Engineer: A methionine sits in a loop between two cysteines at this site on the target, a DUF6438 domain-containing protein from Roseivirga. The binder is an antibody Fv, numbered sequentially along each chain.

Target: MKKHFVFLMLILFGCKSAENSGSELPVVFMKKTACMGACPDYDISIFSSGKVILNARKFLPLEGSFEARLPEARLDELLSLFVENRFMELESQYTSSRKDLPTTTVSFYNGGKKKTVIDYDGAPERLKAIEASIHNLIDSLSWSAVK

Starting Fv: VH: QVQLQQSGPGLVKPSGTLSLTCAVSGASKSEGVLDSWVRQSPGRGLEWIGGIADNGYTFYSPSLKSRVTMSVDQPKNQFSLHLTSVTAADTAVYYCARLVASSAYWGQGTLVTVSS VL: DIQLTQSPSSLSVSVGDRVTITCRASQAIDDDLAWYQQKPGKAPKLLLYAADKLQSGVPSRFSGSGSGTDFTLTISSLQPEDFATYYCQHYGNHIFFGGGTKVEIK

Here is the predicted structure of the unmutated complex.
């Protein structure tokens, strides 16, 4: 049972160089929405090639569209975090009757399958760990503006 | 239960520095905190001056940013406004405000008069 | 910079009237718009945010609509405590306020 997940992750890593640059899909995507306060509002796309695209709208040190490179070792670490935290076993959404919270949406591509989780409220700490690791890339990468 | 209490002088001389402090009490953990200053005058209505986000970044009104600094005293749960080179046009009621995801909390307001 | 233009600047109305206030943004701001009520001598009070979401404790006679550039605050049946000045506010890295709409007793 558990060994099948390991094989799926290895298959994903093995396809990196075979994909055409013109049709590449992100292996990791995260979107955060605005709020009345200082909620970061952005989306970030991370590709198997290590390319990263950031569209920053509010409450980041950057505003606009940017690109960066994520070193292979750091990409592998991030992808391993999804596996270690059992992302594919999460609920498709975490909601509550609370109103007025920002939403974080996370997508992960594994073996040609896309899993998307909508985090509004009540998500487990293992999802929050993934979200924080992706968010921290903003301050740790070197960004170049995209025209 | 969140309360914002303002302090600072209500009279400032032209060319001087306007300085106000806001103390926050009763706060619970909140996401996306923006601690702001807003002023209000009859001629210009409500005008946002600037804010400090919970990640430490500051955001200033473009029209005021050359004269504005804001700071945080985290041990005291206080944040402050400094506006330099004031003129009569800076006479207003000054409010501190804490904005969070779905709520806004306001101080009591301080009338600051710029006069010789 | 984003400019918010409120209309009308003032209204003379009676208790029970339906009140409509508009706010137009100089560029698209999605639904990042709040509405505040302010009474003389008091700080503004949040009524709505995200264009149409009612703040906790605000009566259901208040409602909001709009996205992009055109926004509306509606009071379905005005009560005596609703005589006040109303402001729209855009929130983002920078915050902008409308000029206000004073709602007065007729």

What surrounds that methionine?

Analyst: Target M36 lies against VL L46 and VL Y91, and the Fv also reaches target K58, F59, D100 and D139. Every structure and binding effect here, however believable, is computed rather than measured.

Engineer: What does VH D54E do? The aspartate, in CDR-H2, only grazes target A38.

Analyst: It ranks about level with the starting design, which remains the incumbent. The glutamate finds no lasting contact, suggesting this position contributes little.

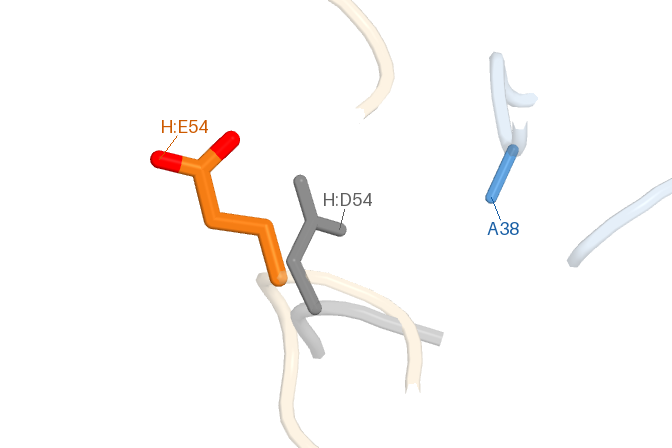
VH D54E near target A38, with the old side chain gray, the new one orange and target residues blue. The close-ups each come from a single predicted structure, whose polar contacts are dashed; the description keeps to bonds found in a majority of the models.

Engineer: How about VH F59V with VL Y91L? VH F59 rests on target F59, while VL Y91, in CDR-L3, lies against target C35 and M36 and makes a backbone hydrogen bond to K58.

Analyst: That variant underperforms badly in silico. No reliable pose emerges, so new contacts cannot be described. Losing both aromatic rings may remove too much packing surface.

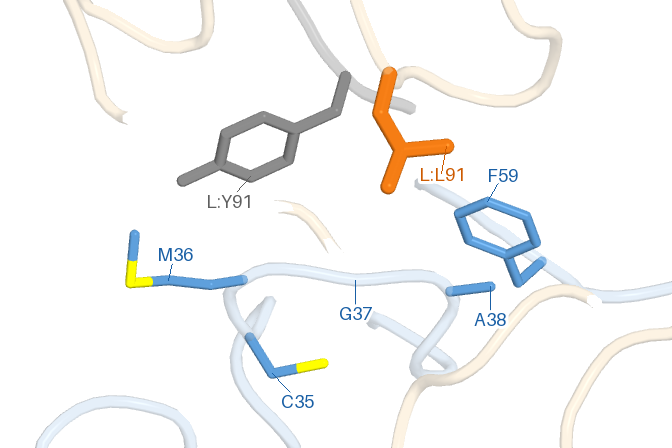
VL Y91L with target C35, M36, G37, A38 and F59.

Engineer: And VH D54L with VL Y49R? The aspartate skims target A38, and the framework tyrosine leans on target D100.

Analyst: The pair is predicted to be harmless, but no better, so the incumbent stays. The leucine has no steady partner. The arginine packs against target M36 and forms a salt bridge with D100, a gain perhaps offset by losses elsewhere, including VH V100's backbone hydrogen bond to target G37.

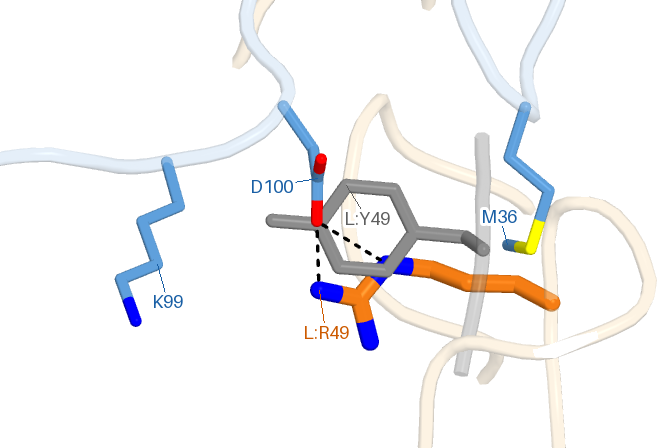
VL Y49R with target M36, K99 and D100.

Engineer: Take VH L99I with VL D32S. The CDR-H3 leucine brushes target M36 and G37, and the CDR-L1 aspartate forms a salt bridge with target K58.

Analyst: Predicted binding is stronger, and both mutations enter the incumbent. The isoleucine packs against target M36, and the serine hydrogen-bonds to K58. Branching nearer the backbone may fit the methionine better, though neither mutation can take sole credit. The salt bridge appears dispensable.

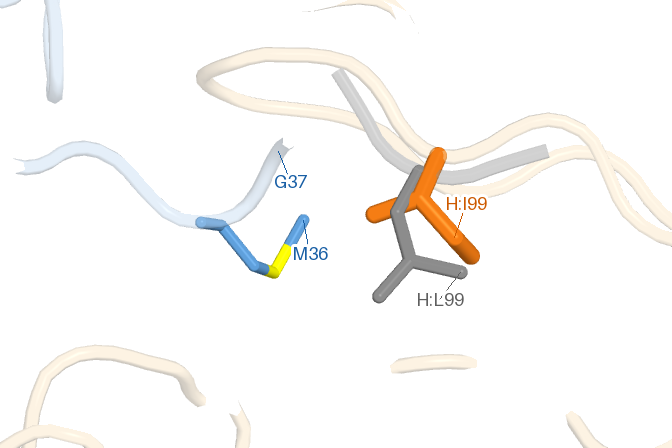
VH L99I with target M36 and G37.

Engineer: What about VH S103Y with VL N93L? The serine hardly reaches target M36. The CDR-L3 asparagine lies along target K58 and hydrogen-bonds to the backbone of target F59.

Analyst: It ranks far lower than the incumbent. The tyrosine still only skims target M36. The leucine keeps the K58 packing, but its nonpolar side chain cannot make the hydrogen bond, which may explain part of the drop.

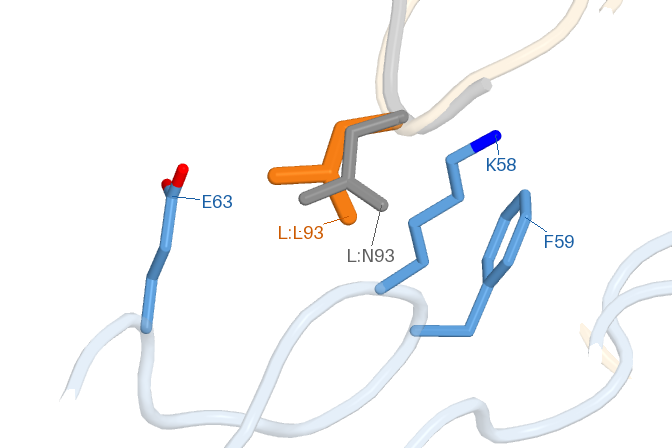
VL N93L with target K58, F59 and E63.

Engineer: Suppose VH I99H accompanies VL N93R, replacing the isoleucine against target M36 and the asparagine bonded to target F59.

Analyst: Together they are predicted to be very harmful, and the complex has no trustworthy pose. Histidine may be too polar beside the methionine, or arginine may be poorly placed near the positive target K58.

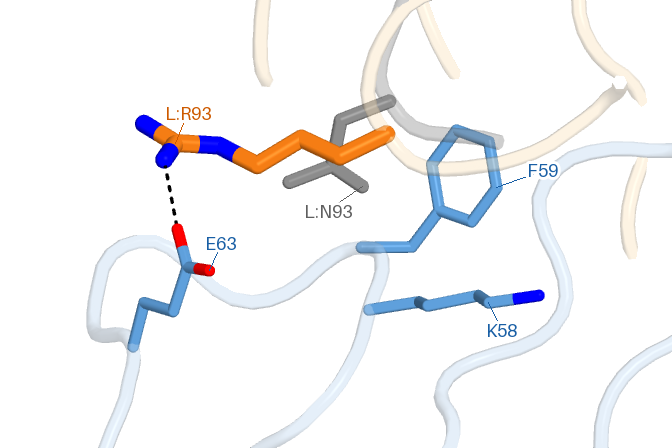
VL N93R with target K58, F59 and E63.

Engineer: What happens with VL S32F alone? The serine hydrogen-bonds to target K58.

Analyst: This variant outperforms the incumbent in silico and replaces it. The phenylalanine packs against target A34 and K58. Lysine has a long hydrocarbon stem, and covering that and the alanine with a ring seems worth more than the hydrogen bond.

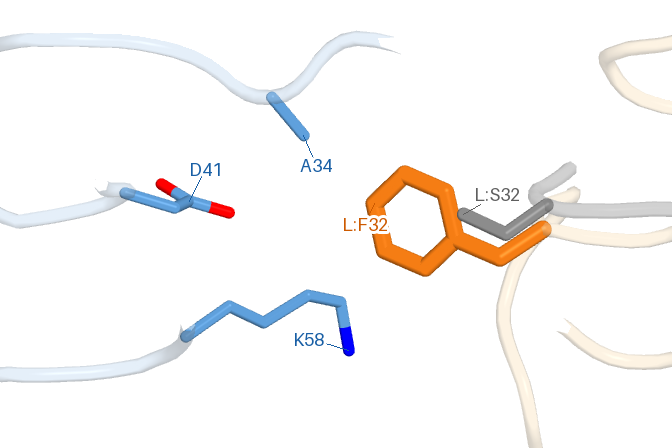
VL S32F with target A34, D41 and K58.

Engineer: And VH N55S with VL K53N? The CDR-H2 asparagine grazes target P40 and F59, and the CDR-L2 lysine has no consistent partner.

Analyst: The pair ranks higher, so both carry forward. Neither new residue touches the target steadily, and the contacts do not explain the gain.

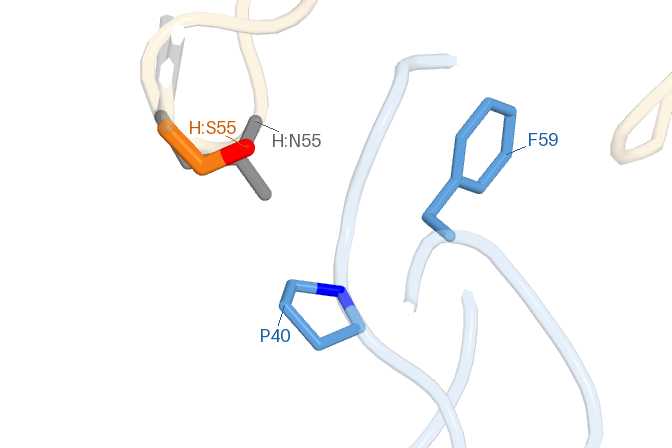
VH N55S with target P40 and F59.

Engineer: Consider VH V33Y with VL N93K. The CDR-H1 valine just reaches target A38, and the asparagine still holds target K58 and the backbone of target F59.

Analyst: Predicted binding is much weaker. The tyrosine gains nothing, while the lysine trades the asparagine's contacts for a salt bridge with target E63. CDR-H3 also loses some hold on target D100. Every replacement of VL N93 has accompanied a steep fall, suggesting its short amide matters, though each had a partner mutation.

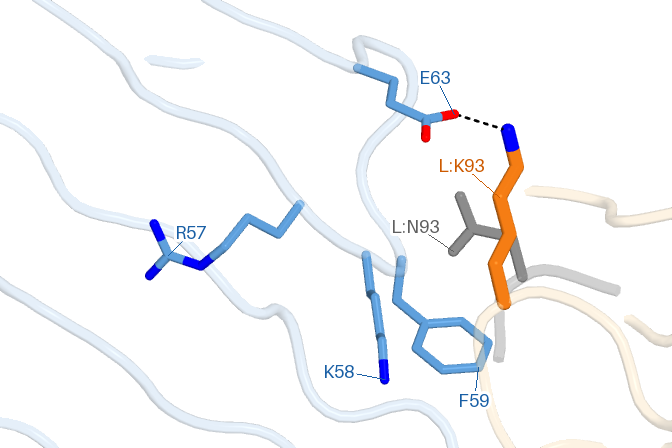
VL N93K with target R57, K58, F59 and E63.

Engineer: How does VH D54T with VH S102L fare? The aspartate brushes target A38. The CDR-H3 serine sits against target D100 and makes a backbone hydrogen bond to it.

Analyst: It underperforms by a wide margin in silico. The threonine makes no stable contact. The leucine still touches target D100, but the hydrogen bond goes, as does VH A101's packing there. Since VH position 54 tolerated other substitutions, leucine's bulk is the likelier cause.

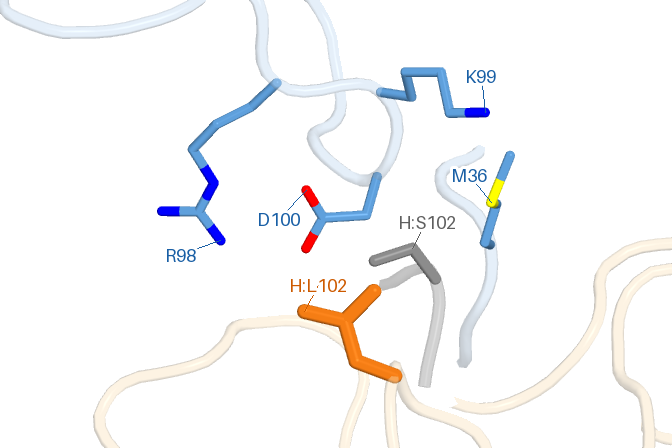
VH S102L with target M36, R98, K99 and D100.

Engineer: What of VL Y49F with VL Y91R? Both tyrosines now press on target M36, and VL Y49 also meets target D100.

Analyst: This one ranks far lower. The phenylalanine retains only a glancing contact with target M36. The arginine packs against M36 and hydrogen-bonds to its backbone, but VH I99 loses the methionine and VH A101 loses target C35. The packing around this loop probably rearranges unfavorably.

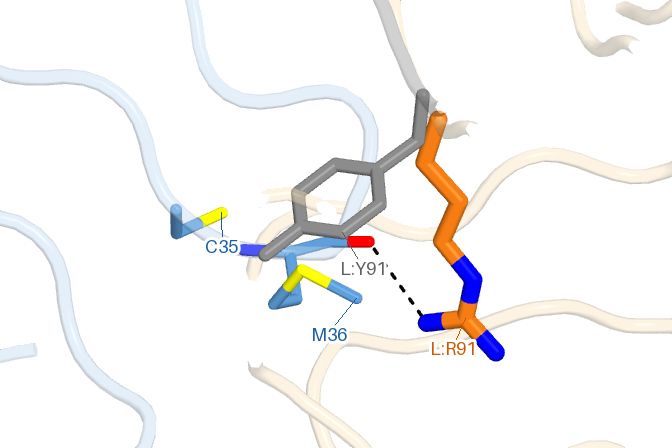
VL Y91R with target C35 and M36.

Engineer: Then VH A53V with VH S102M? The CDR-H2 alanine grazes target A38, and the serine has its packing and hydrogen bond at target D100.

Analyst: The combination is predicted to be severely harmful. The valine packs against target A38, while the methionine leaves D100 for target R98 and L101. VH A101 again loses D100, suggesting that larger side chains at VH position 102 displace the loop.

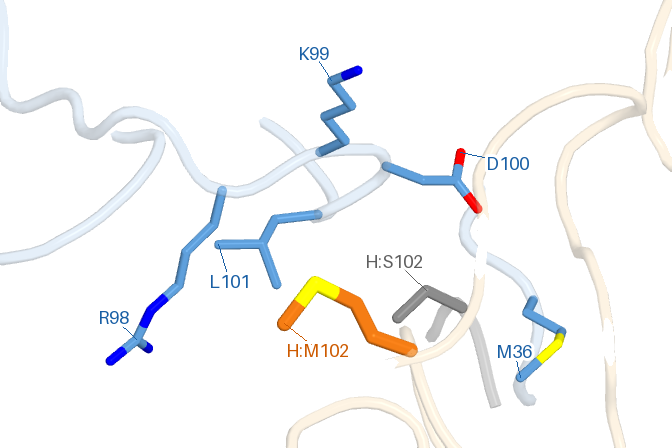
VH S102M with target M36, R98, K99, D100 and L101.

Engineer: And VH Y57W by itself? This CDR-H2 tyrosine covers target L60 and P61 and hydrogen-bonds to D139 in a target helix.

Analyst: Predicted binding is far weaker. Tryptophan spreads over target F59, L60, P61 and D139, but the hydrogen bond disappears, and CDR-H3 loses contacts with target D100. The extra surface apparently cannot replace a well-placed hydroxyl, and the larger ring may shift the Fv.

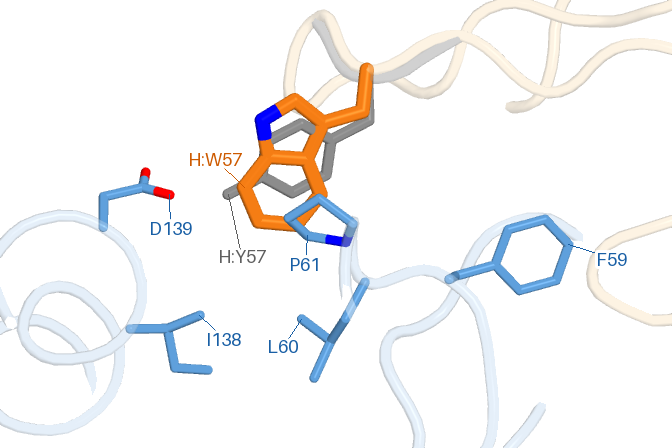
VH Y57W with target F59, L60, P61, I138 and D139.

Engineer: What if VH A53V comes with VL Y49E? The alanine skims target A38, and the tyrosine spans target M36 and D100.

Analyst: The variant ranks lower, though the drop is less severe. The valine scarcely reaches target A38 here. The glutamate keeps both of the tyrosine's partners but puts negative charge beside target D100. Repulsion is plausible, since the variant with arginine there held level, but the valine may contribute.

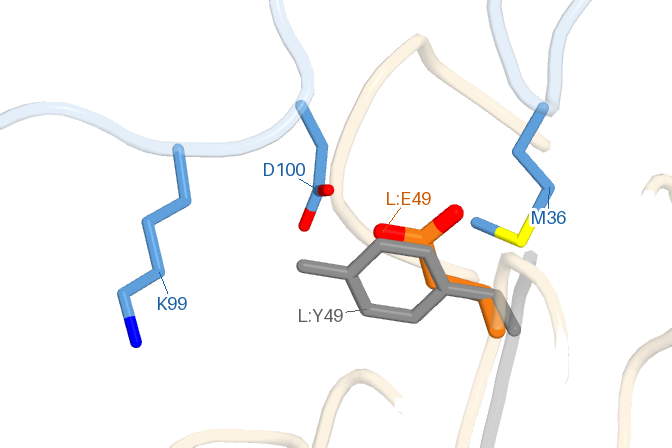
VL Y49E with target M36, K99 and D100.

Engineer: How about VH F59R with VL Y49F? VH F59 lies against target F59, and VL Y49 against target M36 and D100.

Analyst: They underperform sharply in silico. The arginine exchanges aromatic packing for a hydrogen bond to the backbone of target L60. The new phenylalanine contacts target K99 and D100 but leaves M36. Either lost hydrophobic contact could be responsible.

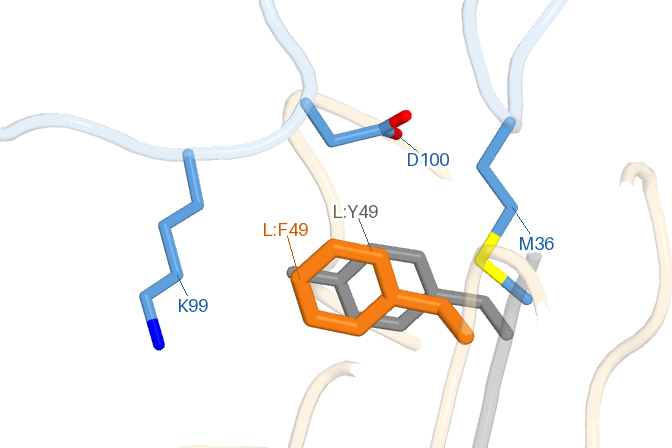
VL Y49F with target M36, K99 and D100.

Engineer: Which design is best overall?

Analyst: The incumbent carrying VH N55S, VH L99I, VL K53N and VL D32F, reached through serine. It ranks far higher than the start, with a confidently predicted interface.

Final Fv: VH: QVQLQQSGPGLVKPSGTLSLTCAVSGASKSEGVLDSWVRQSPGRGLEWIGGIADSGYTFYSPSLKSRVTMSVDQPKNQFSLHLTSVTAADTAVYYCARIVASSAYWGQGTLVTVSS VL: DIQLTQSPSSLSVSVGDRVTITCRASQAIDDFLAWYQQKPGKAPKLLLYAADNLQSGVPSRFSGSGSGTDFTLTISSLQPEDFATYYCQHYGNHIFFGGGTKVEIK

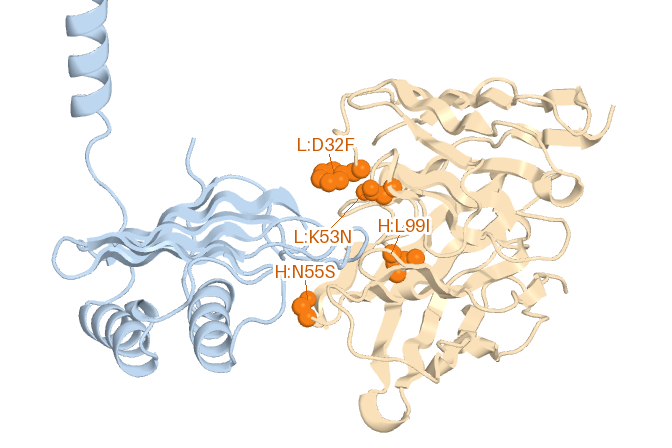
The final complex, with the target pale blue, the binder pale orange and side chains that differ from the start as orange spheres.

Engineer: So what does this target want from a binder?

Analyst: The predictions favor hydrophobic packing around target M36, supplied by VH I99 and VL L46, Y49 and Y91. They favor aromatic rings at VL position 32, over target A34 and K58, and at VH position 59, against target F59. Polar contacts seem to need a precise fit: VH Y57's hydroxyl at target D139, VL N93's amide at the backbone of target F59, and a small VH S102 at target D100.

They argue against tryptophan at VH position 57, bulk at VH position 102, negative charge beside target D100, and replacing VL Y91 or N93. Only the preferences at VL position 32 and VH position 57 come from isolated mutations, so the rest are less certain. Throughout, an added salt bridge or broader contact is no guarantee of stronger predicted binding.